Design review: a three-helix minibinder against a molybdopterin synthase sulfur carrier subunit

The target was the molybdopterin synthase sulfur carrier subunit from a Planctomycetota bacterium, a small protein of the family that carries sulfur for molybdenum cofactor synthesis.

Target sequence: MSDVRNIVRVQLFAAARDIAGREVVELEIVRPTEIATLRKQLLEMVPGLQPLANALLWAVNNEYVRDDRVVGPSDAVACFPPVSGG

The binder was an 80-residue minibinder.

Starting design: DEPVSEEAVREFKSKLEASMARIRERFERGEVSSEARIVYMIFSHMAREFERADSGRLDAERIRNLNTLLRDAEELAKRQ

Folding the sequences together gives this model.
Amino acid sequence: MSDVRNIVRVQLFAAARDIAGREVVELEIVRPTEIATLRKQLLEMVPGLQPLANALLWAVNNEYVRDDRVVGPSDAVACFPPVSGG
Amino acid sequence: DEPVSEEAVREFKSKLEASMARIRERFERGEVSSEARIVYMIFSHMAREFERADSGRLDAERIRNLNTLLRDAEELAKRQ
């Protein structure tokens, strides 16, 4: 019951949104999952993002996160390219 | 040191400030969703990056990227 919703909705912005052609990508998970794994899933679903992959920024709820952050279906997840170089 | 788009910079700052004010008003009305929190964080990110820019170092590409991010965040905010 408590883990019935096994979809992480990733909001896409800017070039990531434009490349994907949609605002949200739904990624299926079987357990709480690291951002690093979600990035791989996203790239499988949207191969056009591969050139941006290492530069993409990830936010969970109201904070920036690194690849080892674990998220579940109740988390608000966003992904977007950096505004400036680096 | 060419201030290529001082007007564009002012326009972006004005739009960002207006967007942040609108989302704060929604929070005051109790309209706090997961998406609204994401939008506010993205607005805050842009404000921080804007303030970190060296004086006169903003270029057309960076302003274009900022405007694109602002557009997308505003669209998400409107759909909430």
């Amino acid at each position: 019951m408590s883990d019935v919703r096994n979809i992480v909705r990733v909001q896409l912005f800017a070039a990531a949104r434009d490349i994907a052609g949609r605002e949200v990508v739904e990624l299926e998970i079987v357990r709480p999952t690291e951002i690093a794994t979600l990035r791989k899933q996203l790239l499988e679903m949207v191969p056009g993002l591969q050139p941006l992959a290492n530069a993409l920024l990830w936010a969970v709820n109201n904070e920036y996160v690194r690849d080892d952050r674990v998220v579940g279906p109740s988390d608000a997840v966003a992904c977007f390219p950096p505004v400036s170089g680096g | 040191d060419e201030p290529v788009s001082e007007e564009a910079v002012r326009e972006f700052k004005s739009k960002l400030e207006a967007s942040m004010a609108r989302i704060r008003e929604r929070f005051e009305r109790g309209e706090v969703s997961s998406e609204a929190r994401i939008v506010y964080m993205i607005f805050s990110h842009m404000a921080r990056e804007f303030e970190r820019a060296d004086s006169g170092r903003l270029d057309a590409e960076r302003i274009r990227n900022l405007n694109t991010l602002l557009r997308d965040a505003e669209e998400l905010a409107k759909r909430q």

The starting design placed its second and third helices against the target, while its first helix faced away. On helix 2, Ile38, Met41, Ile42 and His45 covered a mostly greasy patch of target strand and loop residues, including Phe13, Ala59, Tyr64, Ala76 and Phe80. On helix 3, Leu66 packed against target Val83, Leu69 and Leu76 packed around target Phe13, and a row of charged residues (Arg71, Asp72, Glu75, Arg79) faced target Arg17, Asp18 and Glu23. Nothing here was measured in a laboratory: the structures were computed, and each effect was called from a structure prediction model's own rating of the interface. Each candidate below was compared with the reference, meaning the best design so far.

1. The first candidate carried R37S/M41L/L66F. On helix 2, Arg37 only grazed target Asn61, and Met41 packed on target Ala59, Asn62, Tyr64 and Phe80. On helix 3, Leu66 packed on target Val83. Computed R37S/M41L/L66F vs. the reference: positive for binding, by a plain margin. All three substitutions were carried forward. In the model, Ser37 rested on Asn62, Leu41 on Asn62, Glu63 and Tyr64, and Phe66 still on Val83, while the unchanged Ile38 gained contact with Asn61. The larger ring at 66 may have covered Val83 better, but the three changes came together and none can be credited alone.

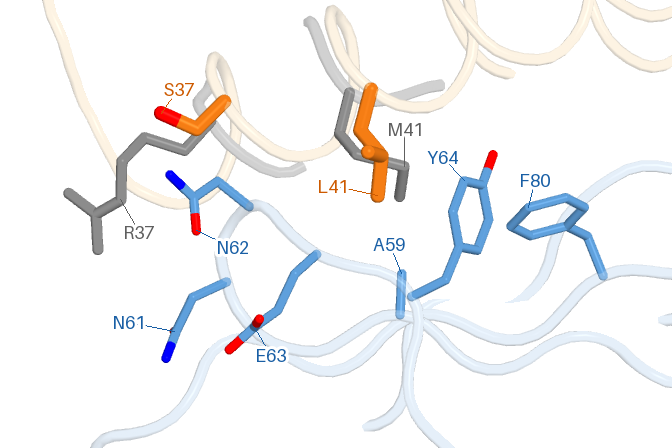
R37S and M41L on binder helix 2, with target residues Ala59, Asn61, Asn62, Glu63, Tyr64 and Phe80 drawn; the old side chains are gray, the new ones orange and the target's residues blue. Each close-up shows one of several predicted models, with close polar atoms joined by dashes; the text goes by what most predictions agree on, which may be fewer bonds.

2. The next candidate carried I23L/S37R/F66M. Ile23, on helix 1, had no steady contact with the target; Ser37 packed on target Asn62 and Phe66 on target Val83. I23L/S37R/F66M on the target: probable wash. The reference stayed as it was. Arg37 and Met66 were modelled against the same target residues as their predecessors, and Leu23 still touched nothing. The salt bridge from binder Arg71 to target Asp18 disappeared. The likely reason for the flat call is that Met, like Phe, offers Val83 a large nonpolar side chain.

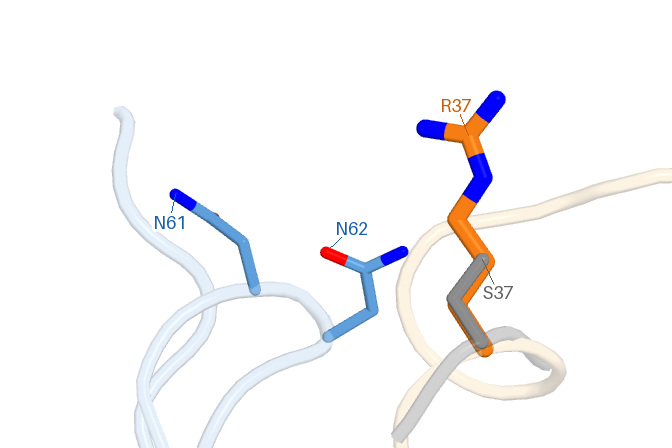
S37R on binder helix 2, with target residues Asn61 and Asn62 drawn.

3. This candidate carried I38Y/A73G. Ile38, on helix 2, packed on target Asn61, Ala76, Val77 and Ala78, and Ala73, on helix 3, just brushed target Phe13. With I38Y/A73G applied, binding to the target was presumably reduced, and by a large amount. The reference was kept. The model did not settle on a bound arrangement, so no new contacts can be read. Tyr is bulkier than Ile and may not have fitted against the small alanines, though glycine, which loosens helices, could also have contributed.

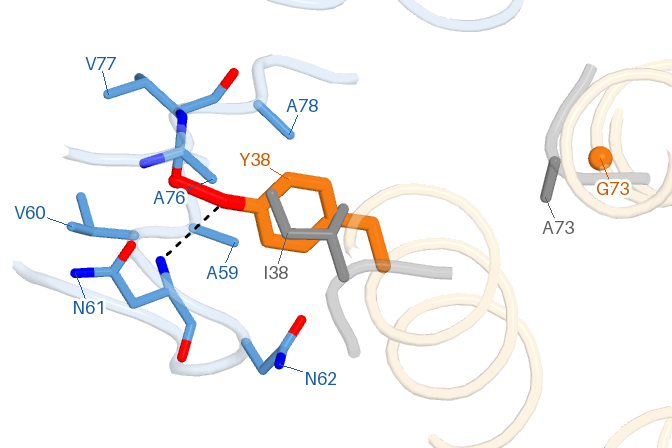
I38Y and A73G, with target residues Ala59, Val60, Asn61, Asn62, Ala76, Val77 and Ala78 drawn.

4. Three helix 3 positions changed here: L69Q/D72K/R79M. Leu69 packed on target Phe13, Ala14, Phe80 and Val83. Asp72 packed on Phe13 and Arg17, formed a salt bridge with Arg17, and made a side-chain hydrogen bond to the backbone of Ala14. Arg79 formed a salt bridge with target Glu23. Looked at L69Q/D72K/R79M next. Predicted call: reduces binding, severely. None of it was adopted. The predicted complex was too uncertain to yield contacts. A lysine at 72 would put positive charge near Arg17, a probable source of repulsion, but the separate shares of the three substitutions are unknown.

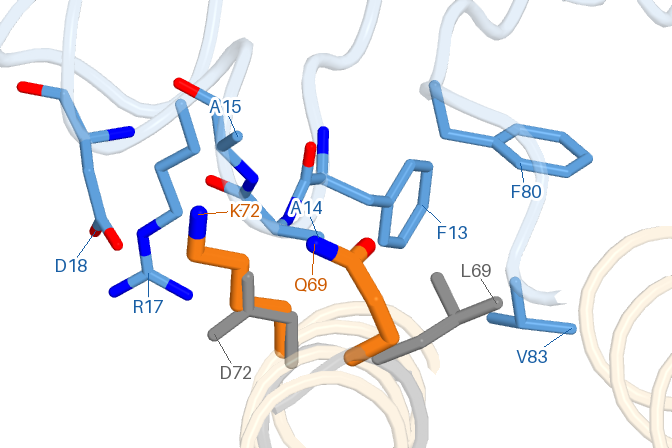
L69Q and D72K laid onto the earlier design's pose, with target residues Phe13, Ala14, Ala15, Arg17, Asp18, Phe80 and Val83 drawn.

5. The helix 3 pair R62T/T68S came next. Arg62 made slight contact with target Val83, Ser84 and Gly85, and Thr68 packed on target Ala14. What R62T/T68S did to binding, as predicted, was strengthen it, plainly. Both substitutions entered the reference. Yet their own contacts thinned: Thr62 only skimmed Val83, and Ser68 lightly touched Ala14 and Asp18. Binder Asn65 gained packing on Val83, while Arg71 lost its salt bridge with Asp18. The contacts do not clearly explain the gain, and the pair was not separated.

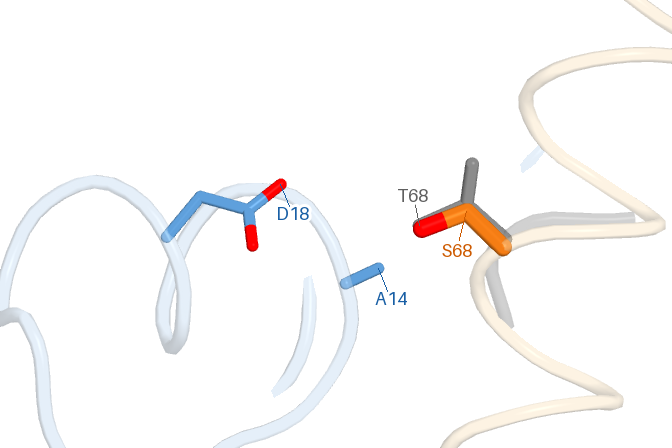
T68S on binder helix 3, with target residues Ala14 and Asp18 drawn.

6. A single substitution, E49Q, was tested toward the end of helix 2, where Glu49 packed on target Val83. E49Q was likely, relative to the reference, detrimental to binding the target, by a plain margin in the prediction. Glu49 was retained. Gln49 made only faint contact with target Ser84, and binder Asn65 lost its packing on Val83. Since Gln is nearly the same size as Glu, the lost negative charge probably mattered, though the listed contacts do not show how.

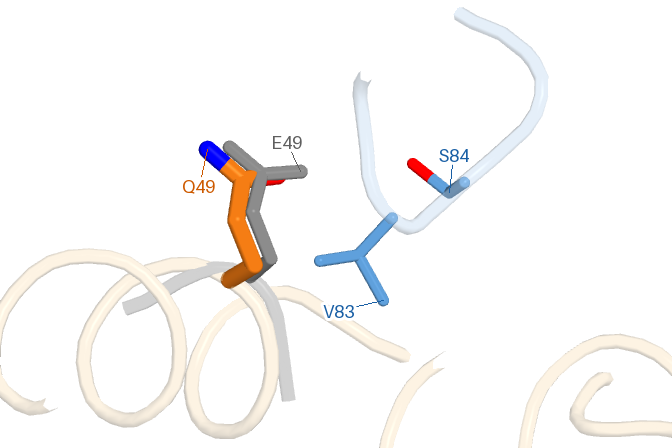
E49Q on binder helix 2, with target residues Val83 and Ser84 drawn.

7. The pair E49M/D72I replaced two acidic residues. Glu49 packed on target Val83; Asp72 packed on target Phe13 and Arg17, paired with Arg17 in a salt bridge, and hydrogen-bonded through its side chain to the backbone of Ala14. Computed E49M/D72I vs. the reference: strongly negative for binding. Neither was kept. The modelled pose was not trustworthy enough to describe new contacts. Ile cannot form a salt bridge with Arg17 or that hydrogen bond, which is a likely part of the loss, but Met49 changed at the same time.

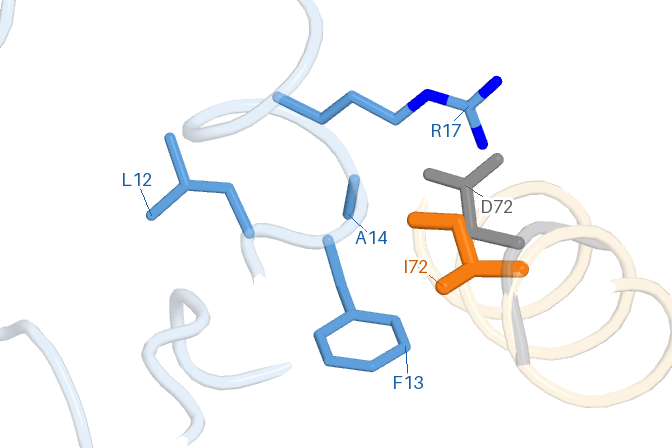
D72I laid onto the earlier design's pose, with target residues Leu12, Phe13, Ala14 and Arg17 drawn.

8. H45Y was a lone substitution in the middle of the helix 2 face. His45 packed on target Tyr64 and hydrogen-bonded to it. H45Y on the target: probable improvement, of plain size. Tyr45 joined the reference. It was modelled packing on Leu57, Tyr64, Phe80 and Val83, with a side-chain hydrogen bond to the backbone of Val83. The hydrogen bond to Tyr64 was gone. The inferred benefit is that a larger aromatic ring covers more of this greasy patch while its hydroxyl still finds a polar partner.

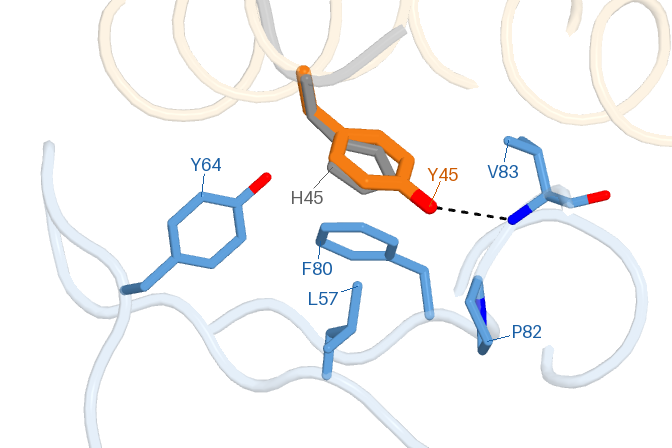
H45Y on binder helix 2, with target residues Leu57, Tyr64, Phe80, Pro82 and Val83 drawn.

9. The pair I38L/Y45D touched two central helix 2 positions. Ile38 packed on target Asn61, Ala76, Val77 and Ala78, and its backbone hydrogen-bonded to the backbone of Asn61. Tyr45 held the contacts just described with Leu57, Tyr64, Phe80 and Val83. With I38L/Y45D applied, binding to the target was presumably reduced, again by a large amount. The reference was unchanged. No dependable bound pose emerged. A small, charged Asp is a poor replacement for an aromatic ring on a nonpolar patch, which probably accounts for some of the damage; Leu38 was not tested apart from it.

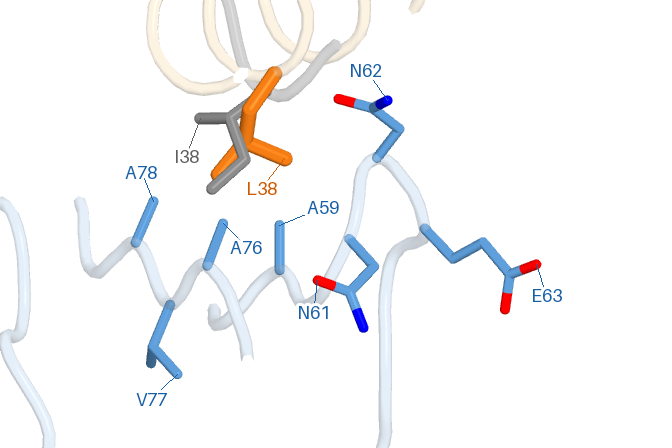
I38L on binder helix 2, with target residues Ala59, Asn61, Asn62, Glu63, Ala76, Val77 and Ala78 drawn.

10. A73L enlarged a small helix 3 residue that had only slight contact with target Phe13. Looked at A73L alone. Predicted call: reduces binding, plainly though not drastically. Ala73 stayed. Leu73 did pack on Phe13, and Ile38 gained contact with Phe13 too. In exchange, Ser37 lost Asn62, Leu41 lost Ala59, and Asp72 lost its packing on Phe13. The probable reason is size: the bulkier side chain seems to have disturbed neighbors that already fitted.

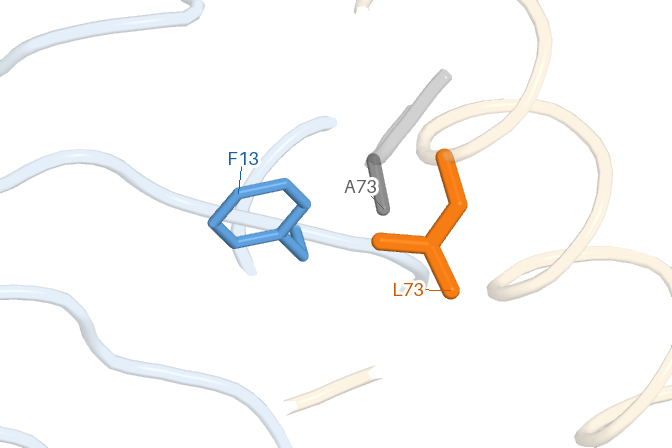
A73L on binder helix 3, with target residue Phe13 drawn.

11. S44R changed a helix 2 residue without a steady target contact. What S44R did to binding, by prediction, was leave it as is. Ser44 remained in the reference. Arg44 reached target Asn62 only marginally, so a long charged side chain appeared to gain nothing there, probably because the contact was so slight.

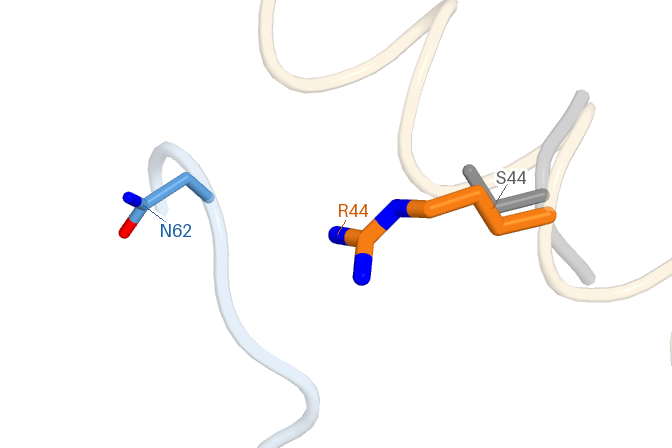
S44R on binder helix 2, with target residue Asn62 drawn.

12. The helix 2 pair I38V/R52E followed. Ile38 packed on target Asn61, Ala76, Val77 and Ala78 and shared a backbone hydrogen bond with Asn61; Arg52 had no steady target contact. I38V/R52E was likely, relative to the reference, neutral for binding the target. Neither was adopted. Val38 kept the backbone hydrogen bond and its packing on Asn61 and Ala76 but lost Val77 and Ala78, and Glu52 stayed clear of the target. Val is a slightly smaller relative of Ile, which may be why the change was tolerated.

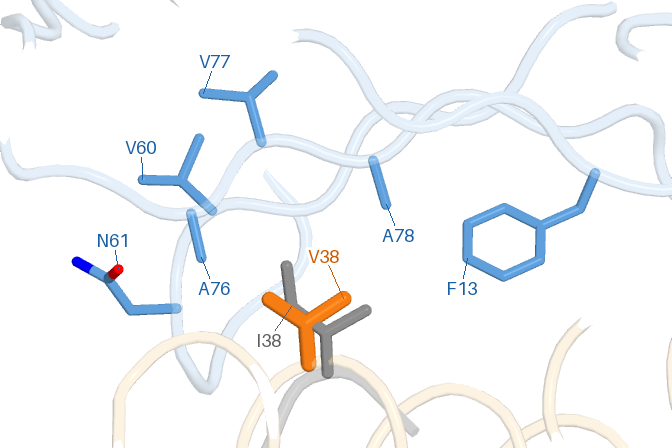
I38V on binder helix 2, with target residues Phe13, Val60, Asn61, Ala76, Val77 and Ala78 drawn.

13. E7A was placed on helix 1, where Glu7 had no steady contact with the target. Computed E7A vs. the reference: flat for binding. The reference kept Glu7. Ala7 touched nothing either, and distance from the interface is the likely explanation.

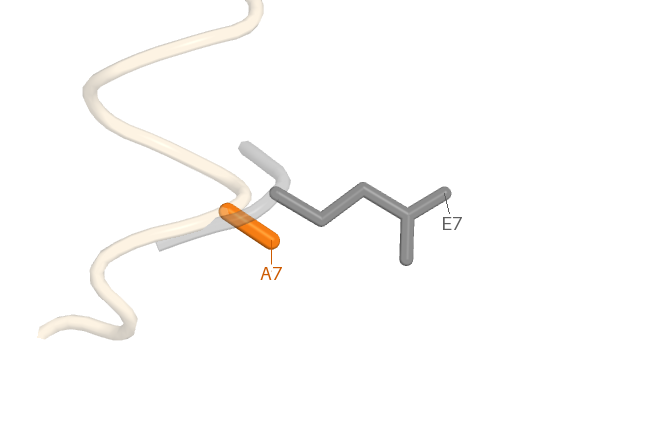
E7A on binder helix 1, with no target residue close enough to be drawn.

14. This candidate combined E35D/S37D/L76A. Glu35, on helix 2, lightly touched target Ala76; Ser37 packed on target Asn62; Leu76, on helix 3, packed on target Gln11 and Phe13. E35D/S37D/L76A on the target: probable wash. The reference stood. Asp35 made light contact with Gln11 and Ala76, Asp37 still packed on Asn62, and Ala76 of the binder kept Phe13 but lost Gln11. Leu41 also lost Ala59. The contacts do not say why trimming Leu76 cost nothing; with three changes together, offsetting effects are possible.

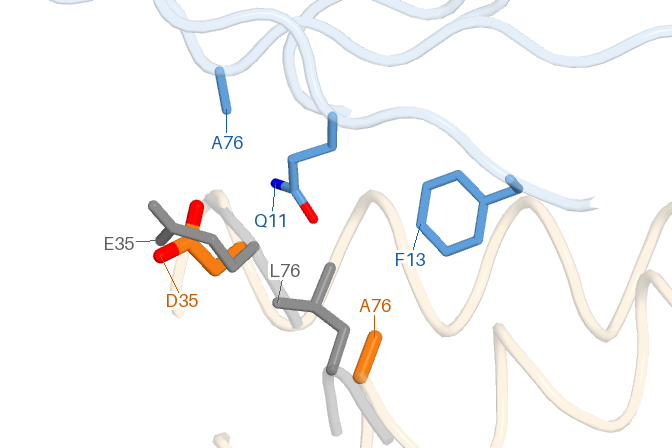
E35D and L76A, with target residues Gln11, Phe13 and Ala76 drawn.

15. S34P/I38V/G56R changed two helix 2 residues and one loop residue. Ser34 grazed target Asn61 and Ala76, Ile38 held its usual contacts with Asn61, Ala76, Val77 and Ala78, and Gly56 had no steady contact. With S34P/I38V/G56R applied, binding to the target was presumably maintained. No substitution was carried forward. Pro34 grazed the same two residues, Val38 kept Asn61 and Ala76 along with the backbone hydrogen bond, and Arg56 remained off the target. The small difference in size between Ile and Val again fits the flat result.

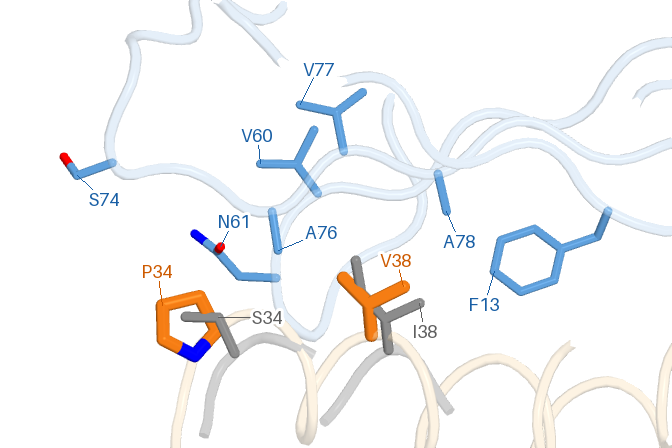
S34P and I38V on binder helix 2, with target residues Phe13, Val60, Asn61, Ser74, Ala76, Val77 and Ala78 drawn.

16. I38V was then examined alone, replacing the Ile38 that packed on target Asn61, Ala76, Val77 and Ala78. Looked at I38V by itself. Predicted call: does nothing to binding. Ile38 remained. Val38 kept its packing on Asn61 and Ala76, but contact with Val77 and Ala78 and the backbone hydrogen bond to Asn61 were absent from this model. Position 38 therefore seemed to tolerate a slightly smaller branched nonpolar side chain.

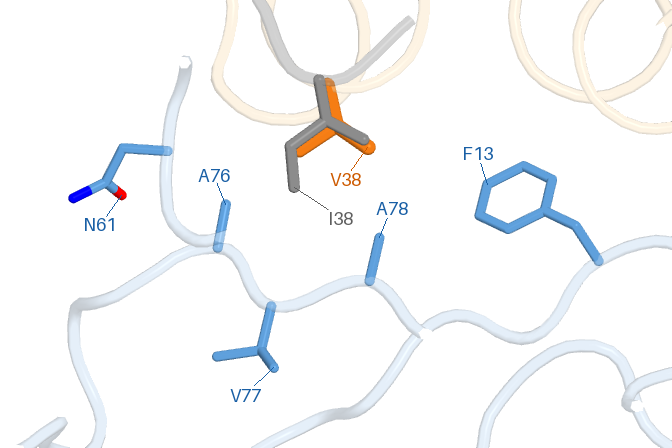
I38V on binder helix 2, with target residues Phe13, Asn61, Ala76, Val77 and Ala78 drawn.

17. The helix 3 pair L69Y/R79D came next. Leu69 packed on target Phe13, Ala14 and Phe80, and Arg79 formed a salt bridge with target Glu23. What L69Y/R79D did to predicted binding was weaken it, severely. The reference was kept. Tyr69 actually touched more of the target, adding Pro81 and Val83 and a side-chain hydrogen bond to the backbone of Pro81, and Ile38 gained Phe13. Asp79, however, sat near Glu23 with the same charge. That repulsion is a plausible cause, though Tyr69 may share the blame.

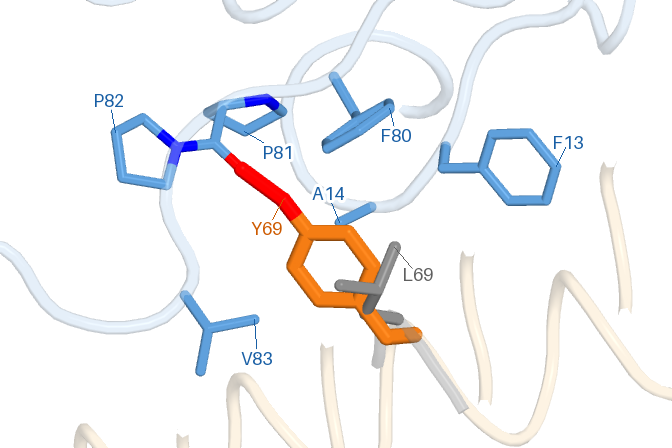
L69Y on binder helix 3, with target residues Phe13, Ala14, Phe80, Pro81, Pro82 and Val83 drawn.

18. The pair I38Y/E49D returned to two helix 2 positions. Ile38 packed on target Asn61, Ala76, Val77 and Ala78, with its backbone hydrogen bond to Asn61, and Glu49 packed on target Val83. I38Y/E49D was likely, relative to the reference, detrimental to binding the target, with a large predicted drop. Both original residues stayed. The complex could not be modelled reliably enough to list contacts. Tyr's bulk at 38 is a reasonable suspect, but the shorter Asp49 may also have lost reach toward Val83.

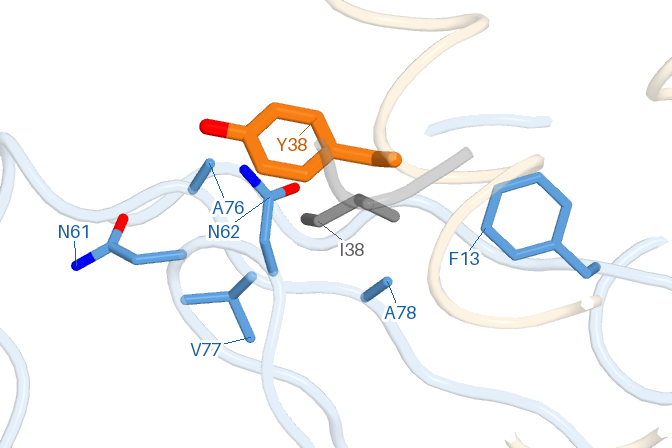
I38Y on binder helix 2, with target residues Phe13, Asn61, Asn62, Ala76, Val77 and Ala78 drawn.

19. I38R/R79I altered one residue on each contacting helix. Ile38 packed on target Asn61, Ala76, Val77 and Ala78, and Arg79 paired with target Glu23. Computed I38R/R79I vs. the reference: strongly negative for binding. Neither was adopted. Again the model gave no settled pose. A charged Arg suits a nonpolar patch poorly, and Ile79 cannot pair with Glu23; either or both could explain the loss.

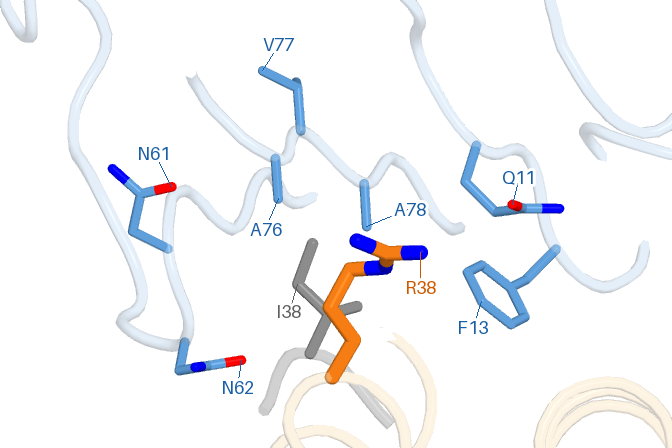
I38R on binder helix 2, with target residues Gln11, Phe13, Asn61, Asn62, Ala76, Val77 and Ala78 drawn.

The best design overall was the reference left by H45Y, which combined R37S/M41L/L66F, R62T/T68S and H45Y. Its predicted binding was far better than that of the starting design, and its modelled interface was confident.

Final design: DEPVSEEAVREFKSKLEASMARIRERFERGEVSSEASIVYLIFSYMAREFERADSGRLDAETIRNFNSLLRDAEELAKRQ

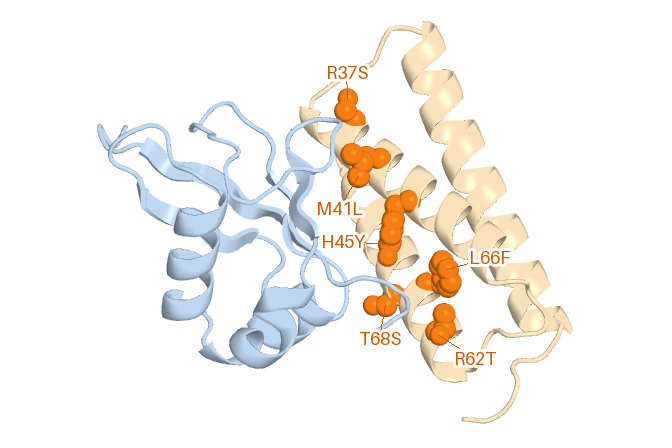
The whole final complex, with the target in pale blue, the binder in pale orange and the side chains that differ from the start as orange spheres.

Taken together, the predictions favor a binder that sets two helices against this target, one nonpolar face and one charged edge. At the center of helix 2, position 45 wants a large aromatic side chain with a polar tip, as Tyr provides beside target Leu57, Tyr64, Phe80 and Val83. Position 38 wants a compact, branched nonpolar residue near target Ala76: Ile and Val were predicted equivalent, while Tyr and Arg appeared only in failing combinations and are best avoided. Leu there remains unresolved.

Position 49 favors Glu. Gln alone was predicted worse, and Met and Asp failed alongside other changes. On helix 3, position 66 favors a large nonpolar side chain against target Val83, position 69 is safest as Leu, and position 73 should stay small. Asp72, facing target Arg17 and Ala14, and Arg79, facing target Glu23, are worth preserving: every candidate that replaced either was predicted far worse, though always with another change present.

Some positions looked forgiving. Position 37 accepted Ser, Arg or Asp within combinations, and the salt bridge from Arg71 to target Asp18 could vanish without a predicted penalty. Changes away from the interface, such as E7A, were predicted to do little. The main things to avoid are charge in the nonpolar center, like charges facing Arg17 or Glu23, and extra bulk where the helices already fit closely.